# Nanobody swaps against cofactor assembly of complex C subunit B

The binder covers a patch of helix, strand and loop on cofactor assembly of complex C subunit B from Prochlorococcus. Acidic loop residues lie near a tryptophan there, alongside a helix that presents isoleucine, serine and lysine.

Target sequence: MIILCLVNAIAIDELSPSIQRSELIAALSSVSILLVGYLQKQVSINKPKKAVLEGTEAFYINAELPEILKNELAWGSKMILTATASSNIIIYYENKIVLKRGLFSTSVNSFKPGKTCISTSKSGKYISLVNTKYYPDKDEFESIVKNLPSLIVVPISTDGWIIVGGWSERCFTKSDEIWIEGWTKKLESIIING

Starting binder, a 118-residue nanobody: EVQLVESGGGLVQAGGSLRLSCAASGFTFSTKAMGWYRQAPGKQRVVVASIFLGDYTDYPDSVKGRFTISRDNAKNTVYLQMNSLKPEDTAVYYCAKLVRGVYDADHWGQGTQVTVSS

Computed backbone of the complex, before any changes:
Amino acid sequence: MIILCLVNAIAIDELSPSIQRSELIAALSSVSILLVGYLQKQVSINKPKKAVLEGTEAFYINAELPEILKNELAWGSKMILTATASSNIIIYYENKIVLKRGLFSTSVNSFKPGKTCISTSKSGKYISLVNTKYYPDKDEFESIVKNLPSLIVVPISTDGWIIVGGWSERCFTKSDEIWIEGWTKKLESIIING
Amino acid sequence: EVQLVESGGGLVQAGGSLRLSCAASGFTFSTKAMGWYRQAPGKQRVVVASIFLGDYTDYPDSVKGRFTISRDNAKNTVYLQMNSLKPEDTAVYYCAKLVRGVYDADHWGQGTQVTVSS
């Protein structure tokens, strides 16, 4: 495309100012389209390597929840799992697991919130662990899936959390974090207000 | 429907101890975070202790080591043990049910006066 634009510009001997502007815009647009295409290809080629995670696929929603909350959990968890590089999502509220979806260890039902989860309840702010390799309290999440490379913890009030595990280090964008936090606040409103 | 009732306040000499109680009703007590706050005359209400799920506790530096929060889920009661009291601890003490962190409580007790004489 760039070569054709140059040949076309050279072949036109008597260019008017409006034709020169049109050729410049076309050339810049062609370069921009190629650059965007190249960057998209490089992003796909250089996607973070998925960790080898051991576990089984599960989908559980607590049957005793109101139908409106169960429907929201089903849709929102699917949206997160399909739109982000997440491997699993688990929601813990009032001492019980209310949602599991994705890949889980056989020990997931023994999960209990620890220091990381409690720290989000104290601050009211989520935590994003872009790389768990050197995180001192990573054992807190080992019952969910062993060796999760990244995860996000979002508090629900003071007695609940959404935990979203990633397939690879640094796999969650800032946009992913904002959407997960926003969905958590919607869930919190539904839970508190009924 | 949610009710928080403080008790145990009073007059104590500096260096003394008091134990405050807060009886809770109208909600599922055992899973909710609870806090103790105080408000001195002309000052803002500030947190002095908080207790979270799993009996995880937190204190500001001004009272750490002197104040202890605890709960008894069988009695739906949260306690504040205050030791080595100072005149600066004189305030109205409030029990609260927390919603989001220590700055977002949705229900408060009526308060109990604690006066520490020098």
């Amino acid at each position: 495309m760039i070569i054709l634009c140059l040949v076309n510009a050279i072949a036109i001997d008597e260019l008017s100012p409006s034709i020169q502007r049109s050729e410049l815009i076309a050339a810049l647009s062609s370069v921009s389209i190629l650059l965007v295409g190249y960057l998209q290809k490089q992003v796909s080629i250089n996607k973070p390597k998925k960790a080898v995670l051991e576990g089984t696929e599960a989908f559980y929603i607590n049957a005793e929840l109101p139908e409106i909350l169960k429907n929201e959990l089903a849709w929102g968890s699917k949206m997160i799992l399909t739109a982000t590089a997440s491997s699993n999502i688990i929601i813990y509220y009032e001492n019980k697991i209310v949602l599991k979806r994705g890949l889980f260890s056989t020990s997931v039902n023994s999960f209990k919130p620890g220091k990381t989860c409690i720290s989000t309840s104290k601050s009211g702010k989520y935590i994003s662990l872009v790389n768990t390799k050197y995180y001192p309290d990573k054992d807190e999440f080992e019952s969910i899936v062993k060796n999760l490379p990244s995860l996000i913890v979002v508090p629900i009030s003071t007695d609940g959390w959404i935990i979203v595990g990633g397939w690879s280090e640094r796999c969650f964008t800032k946009s992913d974090e904002i959407w997960i936090e926003g969905w958590t606040k919607k869930l919190e409103s539904i839970i508190i207000n009924g | 429907e949610v009710q928080l009732v403080e008790s145990g306040g009073g007059l104590v000499q500096a260096g003394g101890s008091l134990r405050l109680s807060c009886a809770a009703s109208g909600f599922t007590f055992s899973t909710k975070a609870m806090g103790w706050y105080r408000q001195a005359p002309g000052k803002q209400r500030v947190v002095v202790a908080s207790i979270f799920l799993g009996d995880y506790t937190d204190y500001p530096d001004s009272v750490k080591g002197r104040f202890t929060i605890s709960r008894d889920n069988a009695k739906n009661t949260v306690y504040l043990q205050m030791n080595s009291l100072k005149p600066e601890d004189t305030a109205v003490y409030y029990c609260a049910k927390l919603v989001r962190g220590v700055y977002d409580a949705d229900h408060w007790g009526q308060g109990t006066q604690v006066t520490v004489s020098s």

Numbering is sequential along each chain, not by an antibody scheme. At the start, the binder's CDR1 meets target E94, T158 and D159, CDR2 rests on I118, S121, K122 and W161, and CDR3 reaches S121, S157 and E188.

Every outcome here comes from scoring the interface of a predicted structure, not from measurement. Each trial is compared with the parent sequence, the best design up to that point.

## Trial 1: K32Y and Y56W

K32Y with Y56W likely disfavors complex formation strongly. In the parent sequence, binder K32 forms salt bridges with target E94 and D159, and binder Y56 rests on target I118. The variant has no reliable pose. Losing a positive charge beside two carboxylates is a plausible cause, though the tryptophan may contribute.

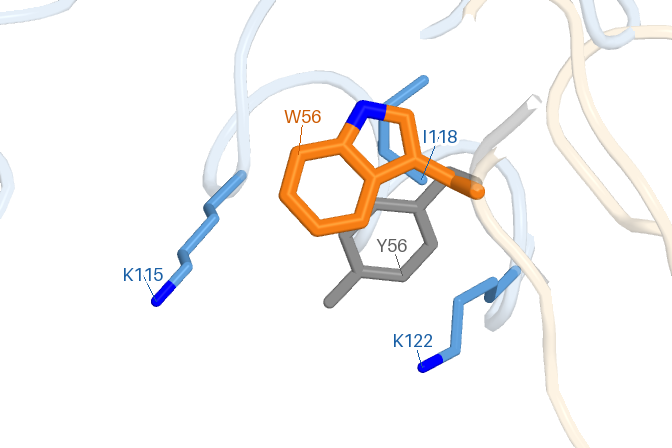
Y56W laid onto the parent pose near target K115, I118 and K122, with the old side chain gray, the new one orange and target residues blue. The close-ups each come from a single predicted structure, whose polar contacts are dashed; some don't hold up in repeat predictions, and the text doesn't count them.

## Trial 2: L53Q and R100L

L53Q and R100L likely make a far poorer binder than the parent sequence. Binder L53 lies against target W161, while binder R100 pairs with target E188 despite the like charge of target K185 nearby. The variant cannot be placed with confidence, perhaps because it both removes a salt bridge and makes a nonpolar contact polar.

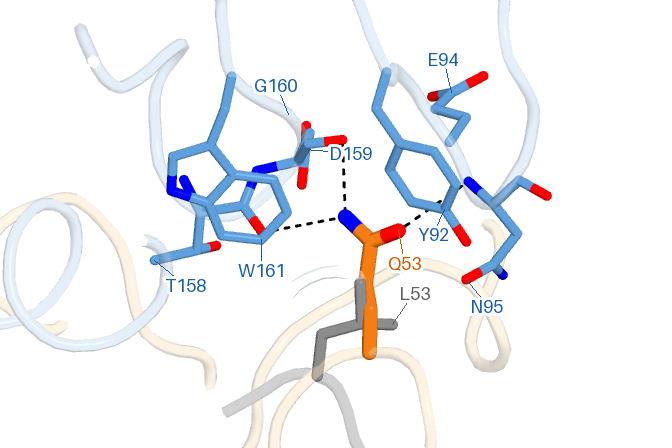
L53Q beside target T158, D159 and W161.

## Trial 3: Y56V and G101L

Evaluated together, Y56V and G101L badly hurt predicted binding. In the parent sequence, binder Y56 contacts target I118, and binder G101 shares a backbone hydrogen bond with target S121. Valine has less reach than tyrosine and no hydroxyl, and leucine may distort CDR3, but the new pose is too uncertain to tell.

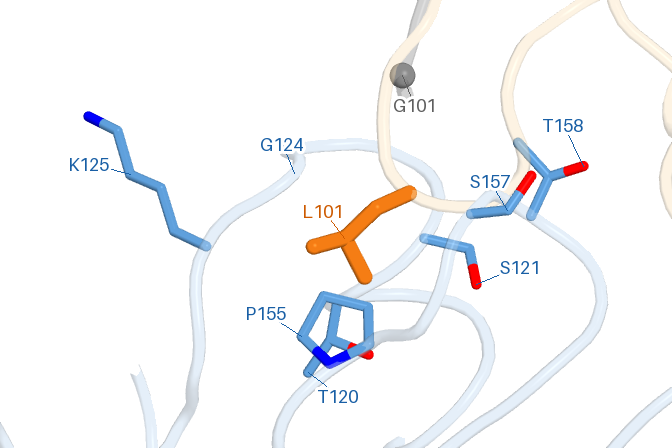
G101L laid onto the parent pose near target S121, G124 and S157.

## Trial 4: T31K and L98Y

In silico, the T31K and L98Y variant's affinity declines steeply relative to the parent sequence. Binder T31 hydrogen bonds to target D159 and touches E94, whereas binder L98 only grazes target T158. No dependable complex emerges. Lysine's charge suits the acidic loops, so the trouble may be added bulk at either position or loss of the threonine hydroxyl.

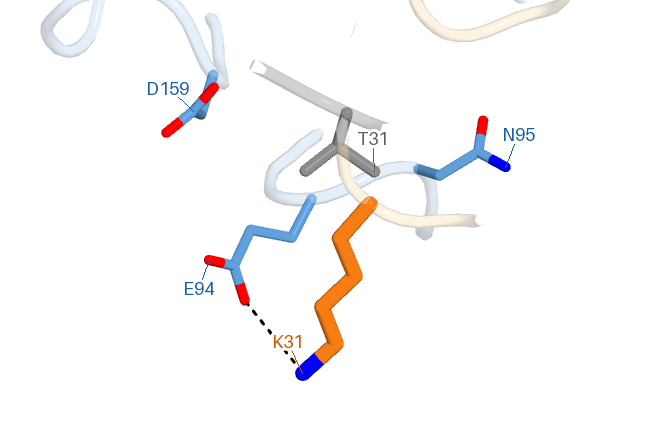
T31K with target E94, N95 and D159.

## Trial 5: F52I and D58E

When you put F52I and D58E into the binder, predicted affinity falls sharply. The ring of binder F52 lies across target I118, S121 and K122, and binder D58 just reaches that lysine. The variant's placement is unresolved, but a branched isoleucine probably covers the helix less well than a flat ring.

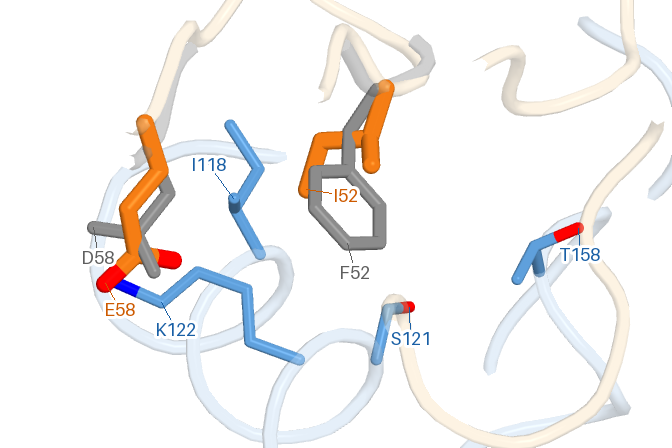
F52I and D58E against target I118, S121 and K122.

## Trial 6: T31S and L53A

T31S with L53A likely favors complex formation, and both swaps enter the parent sequence. Binder S31 keeps the hydrogen bond to target D159 but gives up threonine's contact with target E94. Where leucine pressed on target W161, binder A53 only brushes that residue, I118, T158 and D159.

Elsewhere, binder T28 gains contact with target E94, and binder Y56 with target G114. Smaller side chains may let the loops settle closer, although neither swap is tested alone.

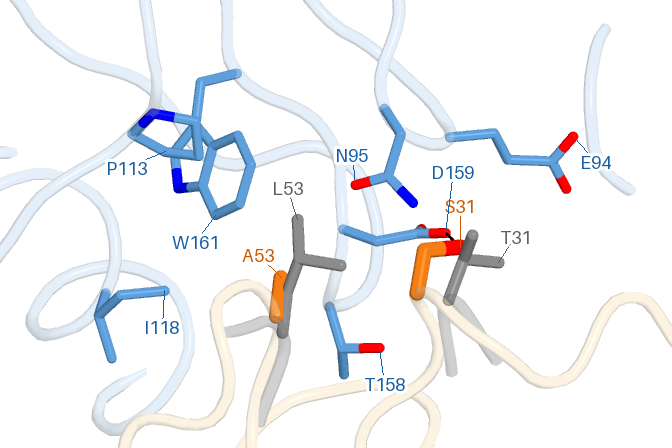
T31S and L53A near target E94, I118, D159 and W161.

## Trial 7: T28S and G101K

With T28S and G101K, the binder is likely much poorer than the parent sequence. Binder T28 leans on target E94, and binder G101 bonds to the backbone of target S121. The variant lacks a trustworthy pose. Serine may weaken the first contact, and lysine may be repelled by target K122.

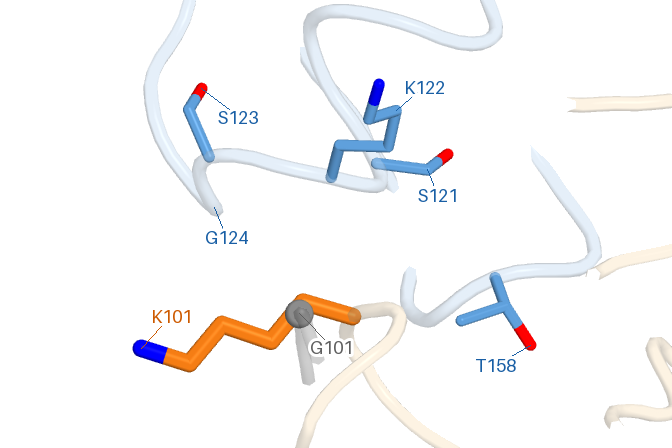
G101K beside target S121, K122 and S123.

## Trial 8: A53L and V102T

On evaluation, A53L and V102T greatly hurt modelled binding. Binder A53 sits lightly by target W161, and binder V102 makes a backbone hydrogen bond with target K122. Restoring leucine may undo the closer fit. However, the starting design accommodates leucine and threonine resembles valine in shape, so the contacts do not explain why the pose becomes unreliable.

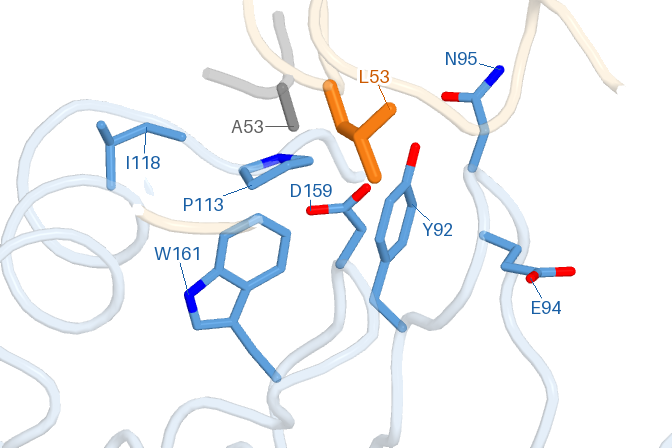
A53L among target I118, D159 and W161.

## Trial 9: A53L and Y56F

Computed affinity for the A53L and Y56F variant drops far below that of the parent sequence. Binder Y56 lies along target G114, K115 and I118, and phenylalanine keeps its ring but not its hydroxyl. No pose is convincing. The hydroxyl may matter, but leucine also returns beside target W161, so the effects cannot be separated.

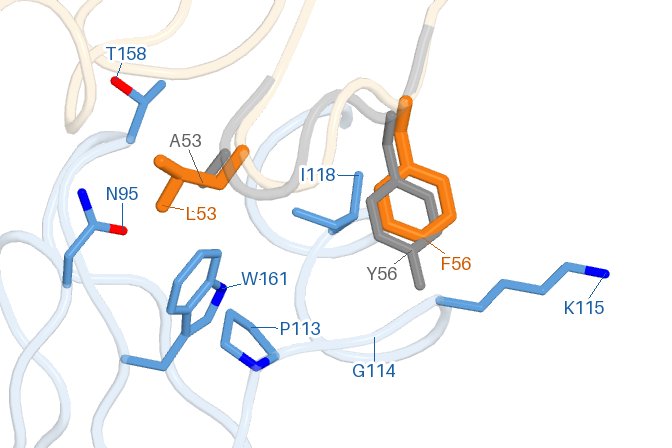
Y56F and A53L near target G114, K115, I118 and W161.

## Trial 10: A53D and Y56F

Put A53D and Y56F into the binder, and expected affinity plunges. Binder A53 skims target I118, D159 and W161, so aspartate would bring negative charge near both nonpolar groups and another acid. That could compound any cost of losing the binder's Y56 hydroxyl, though the new contacts are uncertain.

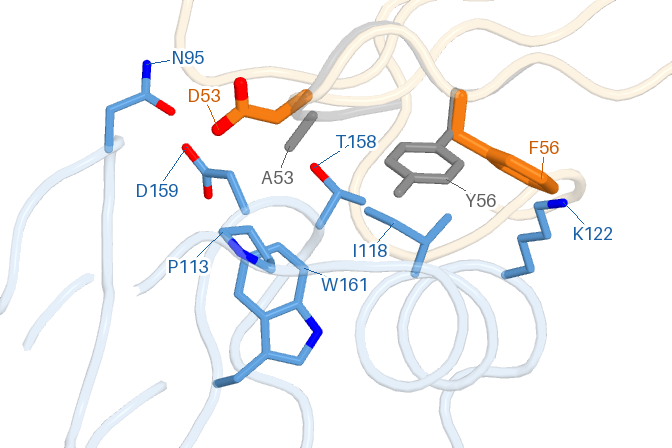
Y56F and A53D laid onto the parent pose near target I118, D159 and W161.

## Trial 11: T28Y and G101Q

T28Y with G101Q likely promotes complex formation, and both swaps carry forward. Binder Y28 keeps threonine's contact with target E94 and adds hydrogen bonds to the E94 backbone and to N95. Binder K32 also closes in on target E94.

Binder Q101 has no lasting target contact, so glycine's bond to target S121 disappears. Binder F52 loses its packing on S121, and binder D58 its packing on target K122, while binder V102 trades its backbone bond to K122 for packing. The CDR1 gains plausibly outweigh these losses.

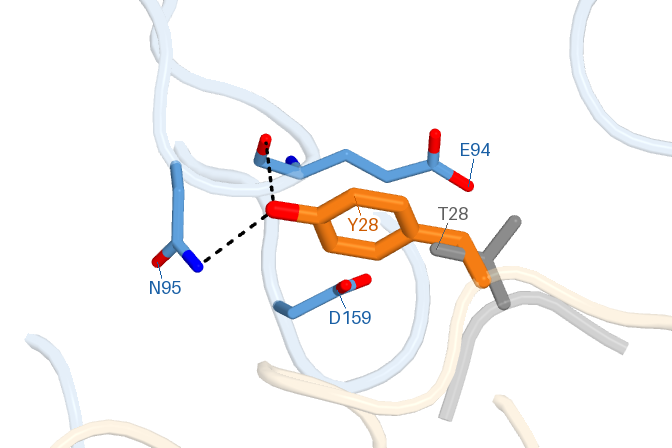
T28Y with target E94, N95 and D159.

## Trial 12: Y28R and V99S

Y28R and V99S likely give a far weaker binder than the parent sequence. Binder Y28 hydrogen bonds to target E94 and N95, whereas binder V99 hardly meets target T158. The variant has no credible pose. Arginine complements E94 in charge, so tyrosine's shape may count for more, unless V99S unsettles CDR3.

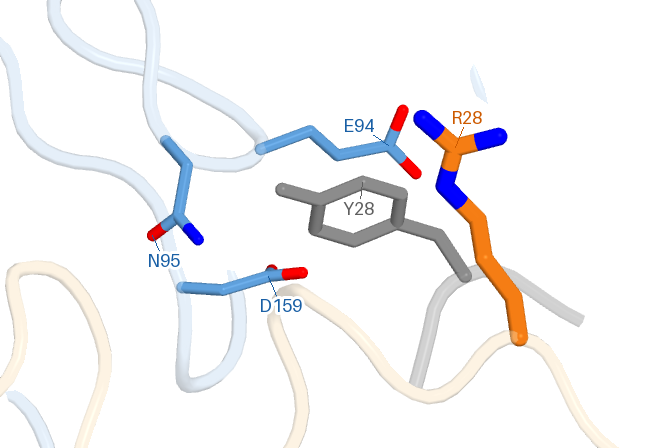
Y28R beside target E94, N95 and D159.

## Trial 13: S31F and A53V

Assessed as a pair, S31F and A53V severely hurt predicted binding. Binder S31 hydrogen bonds to target D159, and binder A53 lightly touches target I118, D159 and W161. Phenylalanine cannot supply the hydroxyl, and both swaps add bulk, which may be why no secure pose is found.

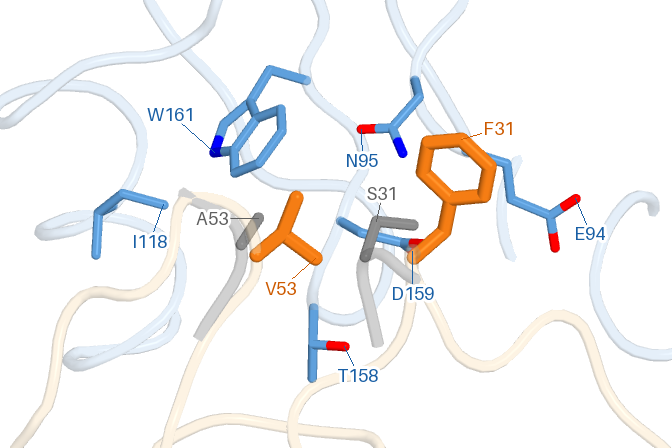
S31F and A53V laid onto the parent pose near target E94, D159 and W161.

## Trial 14: Y28T, F52H and V102G

In silico, affinity with Y28T, F52H and V102G declines heavily from the parent sequence. Binder Y28 holds target E94 and N95, binder F52 covers target I118 and K122, and binder V102 meets target K122 and S123. All three side chains shrink, probably eroding both sides of the interface, and the resulting pose is doubtful.

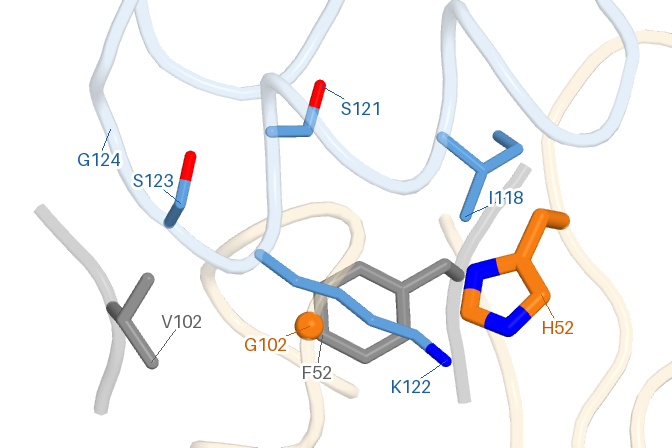
F52H and V102G along target I118, K122 and S123.

## Trial 15: S31T and Y56I

When S31T and Y56I go into the binder, modelled affinity falls a long way. Binder S31 bonds to target D159, as threonine does in the starting design. That casts more suspicion on isoleucine, which replaces the binder tyrosine lying along target G114, K115 and I118. Without a firm pose, a cost from threonine's extra methyl remains possible.

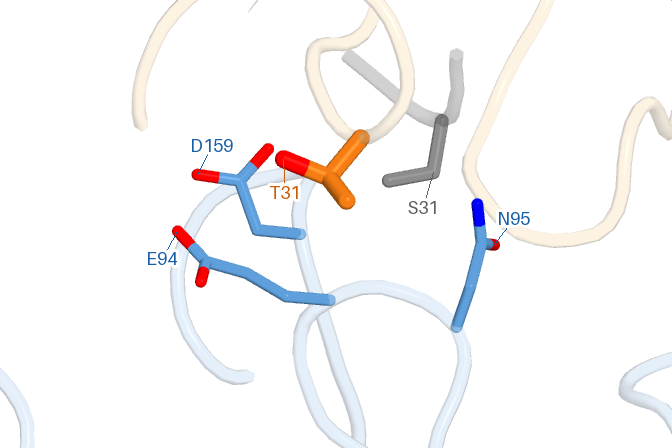
S31T near target E94, N95 and D159.

## Trial 16: F52W and Q101G

F52W with Q101G likely favors complex formation, and the variant becomes the parent sequence. Binder W52 keeps phenylalanine's contacts with target I118 and K122 and extends to S121 and T158. Binder G101 recovers the backbone bond to target S121 that glutamine lacks.

Binder D58 gains a salt bridge to target K122, while binder K32 and V102 lose packing on target E94 and K122 respectively. The broader ring and flexible glycine may both improve the fit to the helix.

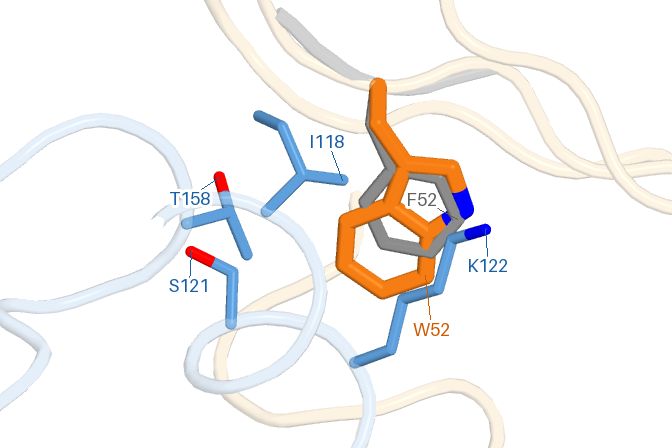
F52W against target I118, S121, K122 and T158.

## Trial 17: Y56S, V102R and Y103D

Y56S, V102R and Y103D likely make a better binder than the parent sequence, and all three are kept. Binder S56 exchanges tyrosine's packing on target G114, K115 and I118 for a hydrogen bond to K122. Binder A53 now rests on target W161, and binder W52 leaves target I118.

Like the residues they replace, binder R102 only grazes target K122 and binder D103 makes no persistent contact. The serine's bond is a plausible source of the gain, but the contacts do not show what the CDR3 swaps contribute.

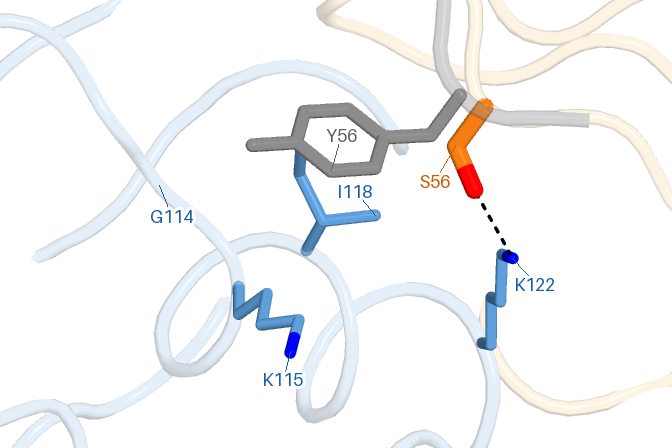
Y56S near target G114, K115, I118 and K122.

## The design with T28Y, T31S, F52W, L53A, Y56S, V102R and Y103D

The trial 17 variant is the best overall, with a confidently modelled interface and far better predicted binding than the start.

Final sequence: EVQLVESGGGLVQAGGSLRLSCAASGFYFSSKAMGWYRQAPGKQRVVVASIWAGDSTDYPDSVKGRFTISRDNAKNTVYLQMNSLKPEDTAVYYCAKLVRGRDDADHWGQGTQVTVSS

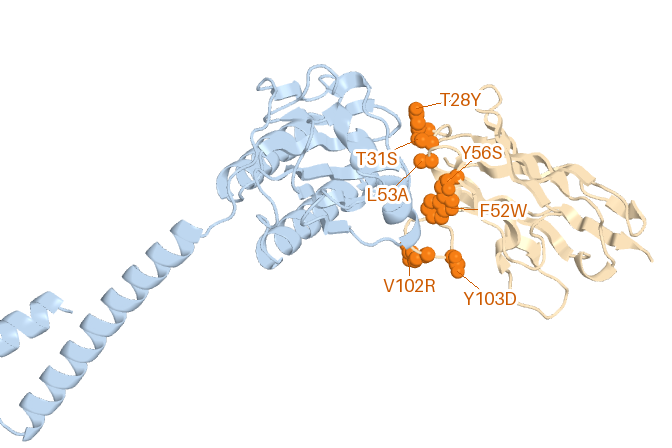
The whole final complex, with the target pale blue, the binder pale orange and side chains that differ from the start as orange spheres.

## What this target wants from a binder

In CDR1, the predictions favor Y28 for hydrogen bonds to target E94 and N95, a small hydroxyl at 31 for target D159, and K32 to bridge both acids. The backbone of binder A33 bonds to target T158.

In CDR2, they favor a broad aromatic at 52 against target S121, K122 and T158, and alanine at 53 beside target W161. Binder S56 and D58 give target K122 a hydrogen bond and a salt bridge. Position 56 needs no ring, though every retained design has a hydroxyl there.

In CDR3, binder R100 pairs with target E188 and lies on P155 and S157. Glycine at 101 allows a backbone bond to target S121, although glutamine appears in one improved design.

The predictions disfavor variants that remove the charge at binder 32 or 100, enlarge 31 or 53, shrink 52, drop the hydroxyl at 56, or put leucine or lysine at 101. Every trial combines swaps, so each of these preferences remains an inference.